Nanobody variants against aminoglycoside 6-adenylyltransferase

The surface our nanobody covers on aminoglycoside 6-adenylyltransferase is a largely hydrophobic face of beta strands, together with the loop that ends the chain shown. All structures and effects here are predictions, and none rests on a binding measurement.

Target: MRSEQEMLELIVHTAKDNDHIRAAMINGSRVNPNAQRDIFQDFDIIYFVTDIDSFTNDHTWIERFGEIMILQMPEAMGDPPATNDGHFAYLMQFMDGNRIDLTLFSLAKLSEF

Starting nanobody: DVQLVESGGGSVQAGGSLRLSCAASGRTDDIITMAWFRQAPGKEREFVVAIVTFFGITSYADSVKGRFTISVDNAKDTVYLQMNSLKPEDTAVYYCAASRWDFPPRTKTDYWGLGTQVTVSS

Computed backbone of the complex, before any changes:
């Protein structure tokens, strides 16, 4: 199972390696006292990106985060799929018990309220 | 919930300056963006400027670029709009807006102020 430090380094390096990612926010999971023995880690992340399509035209780029057990993409799973509202989420449960909930947030859509 | 209170509106002659403030209160920790919009009588509300609060990344409407500057004081949860070289066409009610995200970021909730009047006379 990858450590918290290993996961954070992966998340940060991924953002630094891609010129479309202009900023990142990282919120770690909090273990409540009743669940302090829980070895699973939740990482809640926003990547602020220049455009979403450069990521979502080919989802395989997320494989760099690890071996995925369960993937959910809420914006892609509707019928019809949600229109591009300036964000797109990858909810990733990994084989090692780690979890990343990643949202791409489009800087081109800051005017949309 | 989040409440937004604008101030600093008023009347000024063309070529003048005003500084608007928008103070956010309530559940402000997850505010990701803040913005100014404006609405002139008989017109649709239009975008003026937005800022990603923690990173200072901005986007300006073409009509105000170079004349207006947004800034943020994160310690006070307040954004400012410095409006310089004002023109009569800048006359409008100016509204502050904020977007808050629940984490994991699946729900975006938008908040609006009540607005402040800006009047630019020739």

Numbering runs sequentially along each chain and follows no antibody scheme. Swaps are always in the binder, and the residues they touch belong to the target. Each mutant is compared with the parent sequence, the best design so far.

1. We begin with T33G and R106L. Thr33 in CDR1 rests on the target's Phe105, and Arg106 in CDR3 on Leu91. The predicted effect is strongly negative, and both swaps are dropped. No reliable binding pose emerges, so we cannot tell whether the lost side chain or the lost charge matters more.

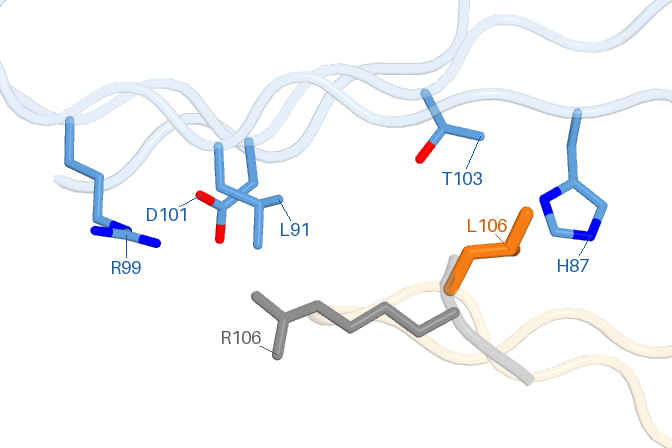
R106L near the target's Leu91, Asp101 and Thr103, with the old side chain gray, the new one orange and target residues blue. The close-ups each come from a single predicted structure, whose polar contacts are dashed; only those that persist from model to model count as bonds in the text.

2. A97M and P105H alter CDR3, where Ala97 touches the target's Phe113 and Pro105 touches Thr103. This mutant comes out behind in the prediction and is set aside. His105 finds no stable partner. Met97 keeps Phe113, but the binder's Ala35 and Trp112 lose it, suggesting that the longer side chain crowds the pocket around that ring.

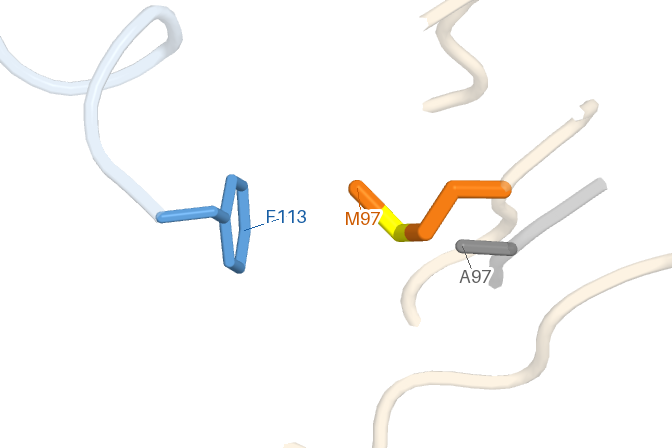
A97M beside the target's Phe113.

3. Next come T33V and D110Y. Thr33 lies against the target's Phe105, and Asp110 in CDR3 against Phe113. The pair is expected to enhance affinity and enters the parent sequence. Val33 touches both phenylalanines, while Tyr110 stays on Phe113. Trading a hydroxyl for a methyl and a carboxylate for a ring plausibly suits these nonpolar partners, though the two contributions cannot be separated.

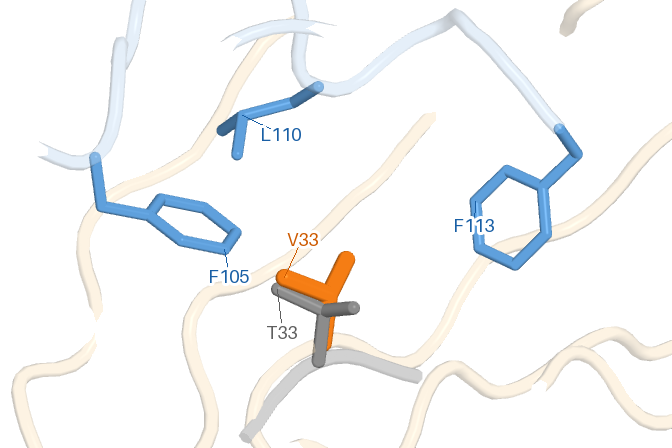
T33V with the target's Phe105, Leu110 and Phe113.

4. This mutant combines D30N, I32L and R106H. In CDR1, Asp30 has no lasting contact, and Ile32 touches the target's Met25, Phe48 and Phe105. Arg106 now forms a salt bridge with Asp101. Predicted affinity hardly moves, so the parent stays. Asn30 remains free, and Leu32 loses only Phe105. His106 lies against Asp101 and hydrogen-bonds to Asp44, perhaps offsetting the lost bridge.

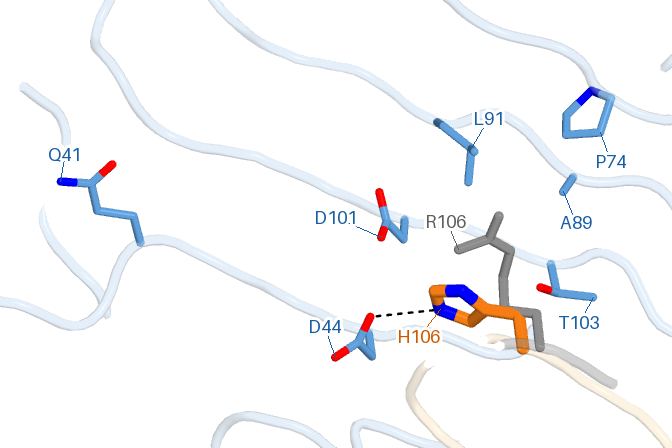
R106H among the target's Asp44, Leu91 and Asp101.

5. Now take I31V and F103W. Ile31 in CDR1 makes no persistent contact, and Phe103 in CDR3 touches the target's Ile46. The mutant comes out ahead in the prediction, and both swaps are kept. Val31 stays off the target, whereas Trp103 spreads over Met25, Asn27, Asp44, Ile45 and Ile46. The broad indole is the likelier source of the gain, although it is not tested alone.

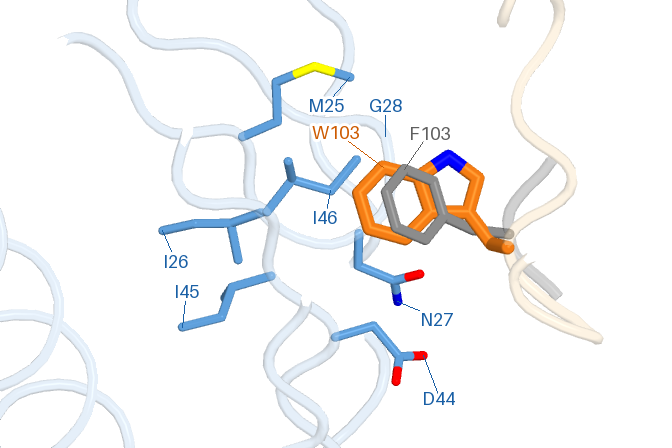
F103W with the target's Met25, Asn27, Asp44, Ile45 and Ile46.

6. V52F, S99G and Y110K arrive together. Val52 in CDR2 touches the target's Phe48 and Leu110, while Ser99 in CDR3 and Tyr110 both meet Phe113. They are expected to reduce affinity sharply and are discarded. Phe52 adds Leu107, and Lys110 keeps Phe113 and hydrogen-bonds to its backbone, but Gly99 only grazes it. Thinner cover around Phe113 or excess bulk in CDR2 may outweigh the additions.

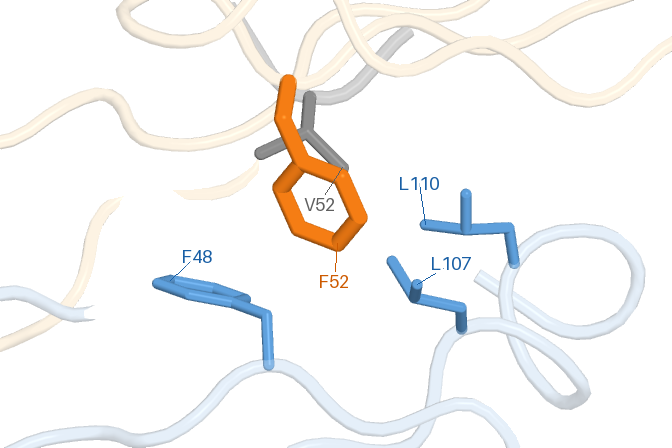
V52F facing the target's Phe48, Leu107 and Leu110.

7. Consider D30G, I32L and S99L. Asp30 has no steady partner, Ile32 sits on the target's Met25 and Phe48, and Ser99 on Phe113. The prediction is about level, leaving the parent in place. Gly30 and Leu32 alter no contacts of their own. Leu99 reaches Phe105 as well as Phe113, but the binder's Trp103 loses Met25, so gain and loss may cancel.

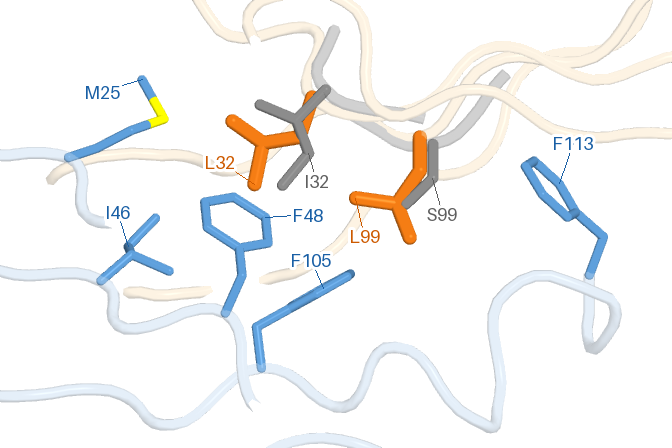
I32L and S99L with the target's Met25, Phe48, Phe105 and Phe113.

8. Here the swaps are V52L, S59T and Y110D. Val52 bridges the target's Phe48 and Leu110, Ser59 in CDR2 brushes Leu110, and Tyr110 lies on Phe113. The predicted effect is negative, and none is retained. Leu52 loses the target's Leu110, and Thr59 only skims it and Leu107. The restored aspartate still meets Phe113 but probably suits that ring less well than tyrosine.

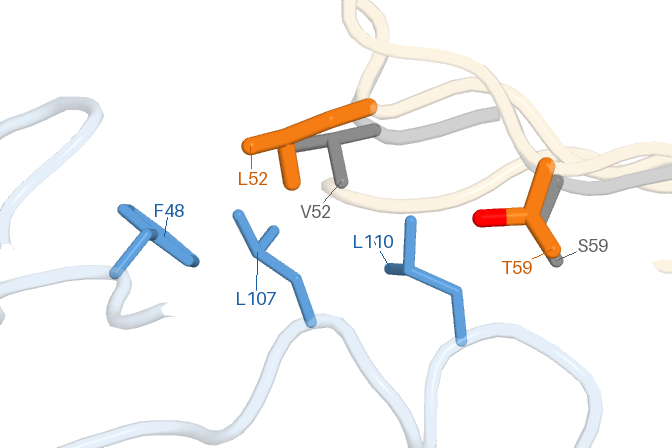
V52L and S59T near the target's Phe48, Leu107 and Leu110.

9. S99D and Y110I replace two residues that touch the target's Phe113. In the prediction this mutant falls behind the parent, which stands. Ile110 keeps the contact, but Asp99 makes only glancing contact with Phe105 and Phe113, and the binder's Trp101 loses Ile46 and Thr103. A carboxylate beside two phenyl rings may be costly, as may losing the tyrosine.

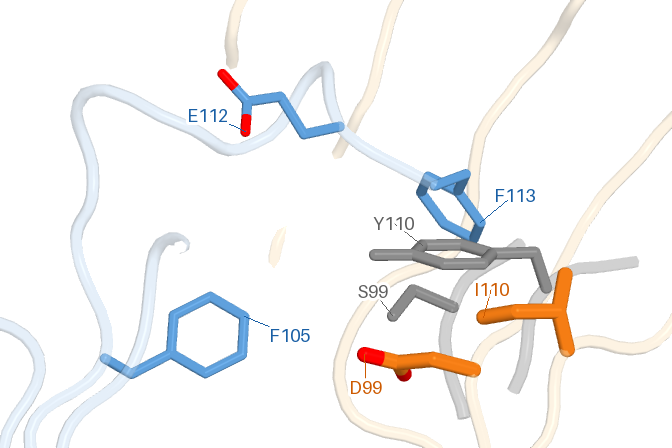
Y110I and S99D near the target's Phe105, Glu112 and Phe113.

10. We turn to A35Y and W101Y. Ala35 in CDR1 touches the target's Phe113, and Trp101 in CDR3 spans Ile46, His87 and Thr103. A large drop in affinity is predicted, so neither goes forward. Tyr101 reaches only Phe105. Tyr35 keeps Phe113, while the binder's Val33 and Ser99 lose it. Both a crowded pocket and a smaller ring on the strands could contribute.

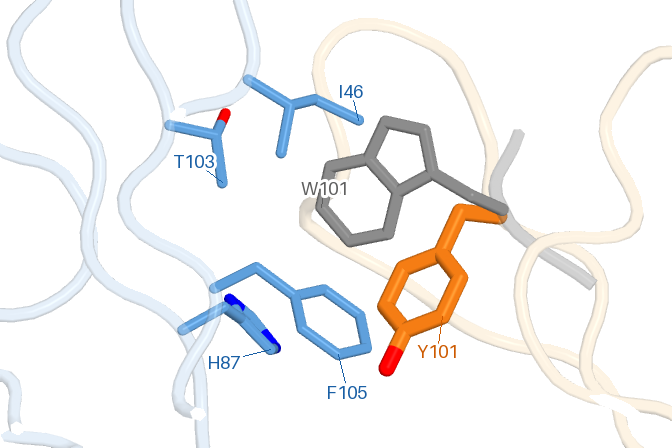
W101Y with the target's Ile46, His87, Thr103 and Phe105.

11. M34R, S99L and P105R form the next mutant. Ser99 touches the target's Phe113, while Met34 in CDR1 and Pro105 have no stable contact in this parent. The predicted effect is positive, and all three join the parent sequence. Leu99 spans Phe105 and Phe113, a natural setting for a hydrophobic side chain. Yet it brings no net gain in mutant 7, and neither arginine holds a target contact, so contacts explain this result only partly.

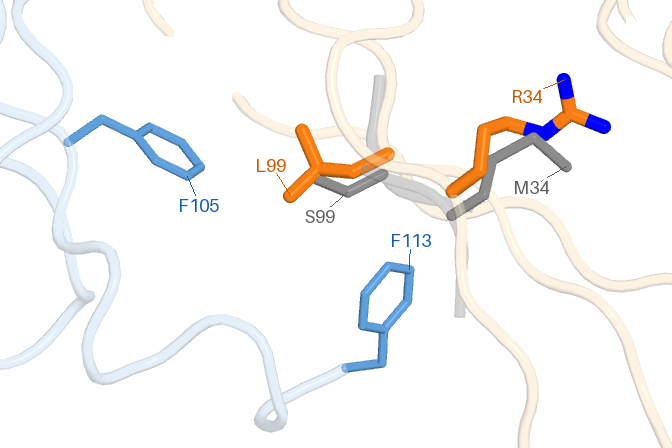
S99L and M34R, shown with the target's Phe105 and Phe113.

12. I32L is now paired with T109S. Ile32 touches the target's Met25, Phe48 and Phe105, and Thr109 in CDR3 has no regular partner. Affinity is expected to stay much the same, and the parent is kept. Leu32 holds all three contacts and Ser109 makes none, as we might expect of such conservative swaps.

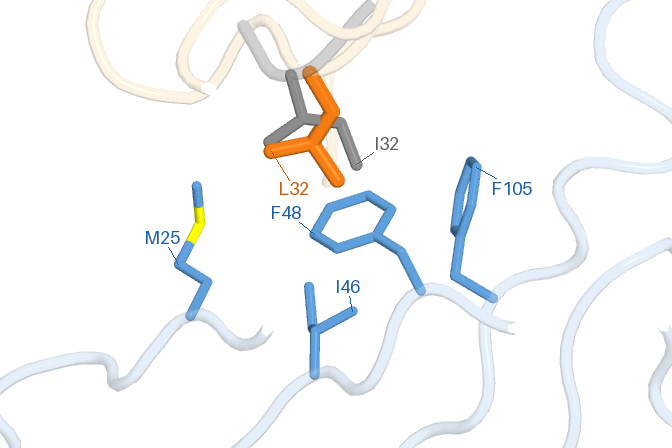
I32L against the target's Met25, Phe48 and Phe105.

13. T53P in CDR2 and P104E in CDR3 change residues with no steady hold on the target. The prediction shows essentially no difference, and neither is adopted. The new residues also make no lasting contact, which may be why the loops tolerate gaining and losing a proline.

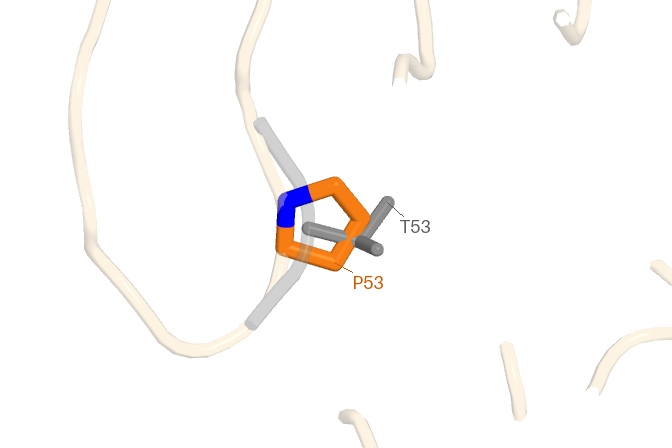
T53P, with no target residue close enough to be drawn.

14. D30G and I32L return on the current parent, where Asp30 is free and Ile32 touches the target's Met25, Phe48 and Phe105. The predicted effect is neutral, so the parent carries on. Gly30 touches nothing steadily, and Leu32 gives up Phe105 but keeps the other two, which seems to suffice.

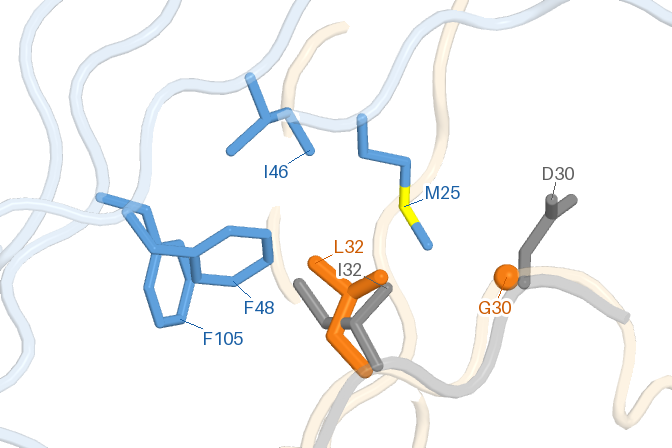
I32L and D30G, shown with the target's Met25, Ile46, Phe48 and Phe105.

15. Now we have I32A, F55L and I57V. Ile32 covers the target's Met25, Phe48 and Phe105. In CDR2, Phe55 covers Ala23, Ala24, Met25 and Phe48, and Ile57 touches Arg22 and Leu107. This mutant comes out far behind in the prediction and is rejected. Ala32 retains only Phe48, Leu55 only Ala23, and Val57 just brushes Leu110. Shrinking all three probably leaves the hydrophobic face poorly covered.

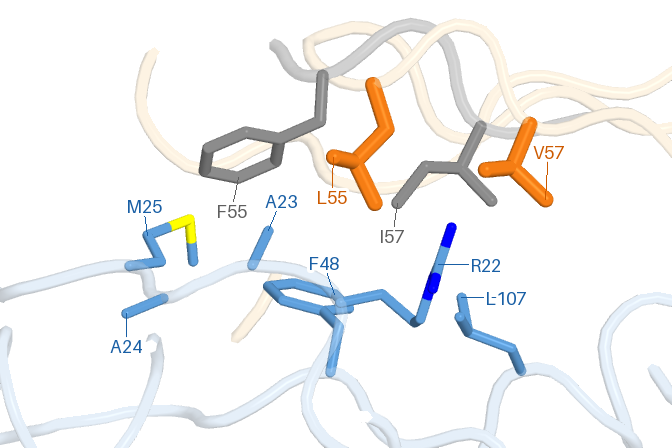
F55L and I57V near the target's Arg22, Ala23, Met25, Phe48 and Leu107.

16. F55V and W103A replace Phe55, on the target's Ala23, Ala24, Met25 and Phe48, and Trp103, on Met25, Asn27 and Asp44 through Ile46. The pair is expected to reduce affinity and is not kept. Val55 touches only Ala23, and Ala103 has no stable contact. Small side chains apparently cannot cover what the rings do.

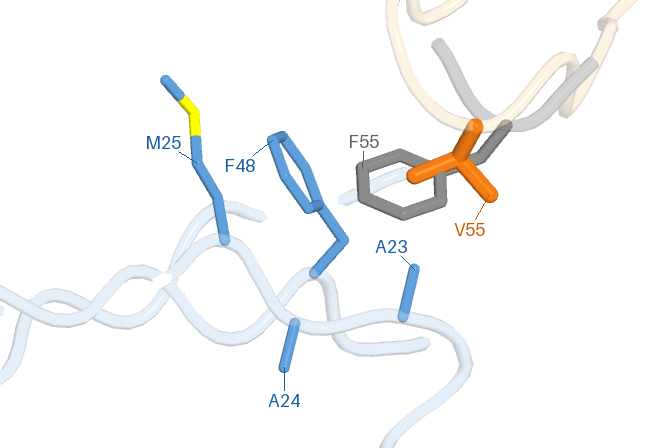
F55V with the target's Ala23, Ala24, Met25 and Phe48.

17. F55G and W103Y act on the same two rings, which flank the target's Met25. Here the predicted effect is negative, and the parent remains. Gly55 loses its hold entirely, while Tyr103 keeps Asn27, Asp44 and Ile46 but misses Met25 and Ile45. Reduced nonpolar contact is again the likely cause, with each swap's share unknown.

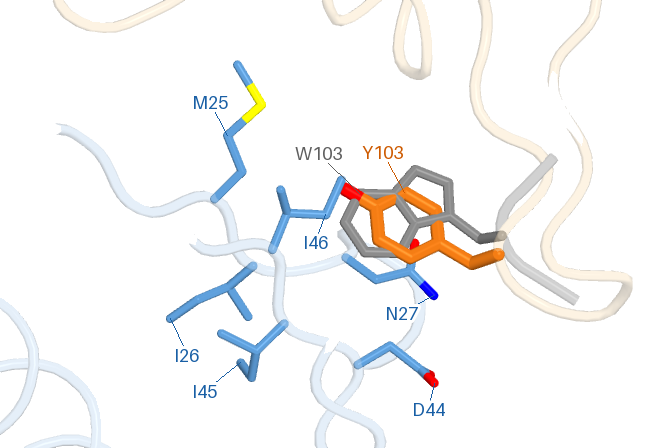
W103Y near the target's Met25, Asn27, Asp44, Ile45 and Ile46.

The best design overall is mutant 11, carrying I31V, T33V, M34R, S99L, F103W, P105R and D110Y. It comes out far ahead of the starting nanobody in the prediction, with a confidently modelled interface.

Final nanobody: DVQLVESGGGSVQAGGSLRLSCAASGRTDDVIVRAWFRQAPGKEREFVVAIVTFFGITSYADSVKGRFTISVDNAKDTVYLQMNSLKPEDTAVYYCAALRWDWPRRTKTYYWGLGTQVTVSS

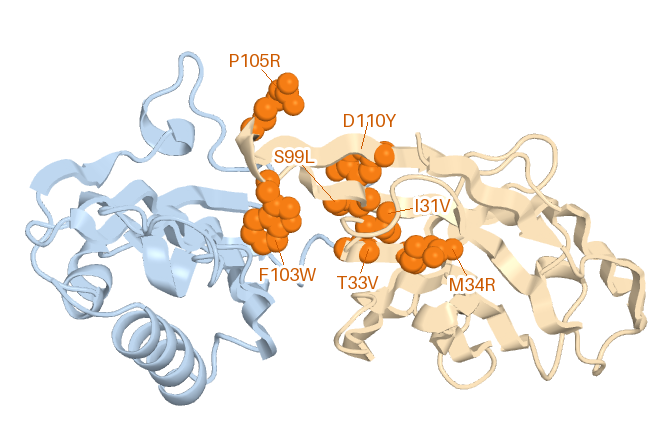
The final complex, with the target pale blue, the binder pale orange and side chains that differ from the start as orange spheres.

So what does this target want? Since the swaps come in groups, advice on single positions is inference. Around the target's Phe113, the predictions favor a snug nonpolar pocket built from the binder's Val33, Leu99 and Tyr110, the small Ala35 and Ala97, and framework Phe37 and Trp112. On the strands they favor large aromatics, the binder's Phe55, Trp101 and Trp103, with isoleucine or leucine at 32. The binder's Val52 and Ile57 cover the target's Leu110 and Leu107, and its Lys108 adds a salt bridge to the target's Asp85. Binder positions 30, 53, 104 and 109 appear tolerant.

The predictions argue against enlarging binder residues 35, 52 or 97, placing charged side chains against the target's Phe113, and shrinking the aromatics that cover the strands.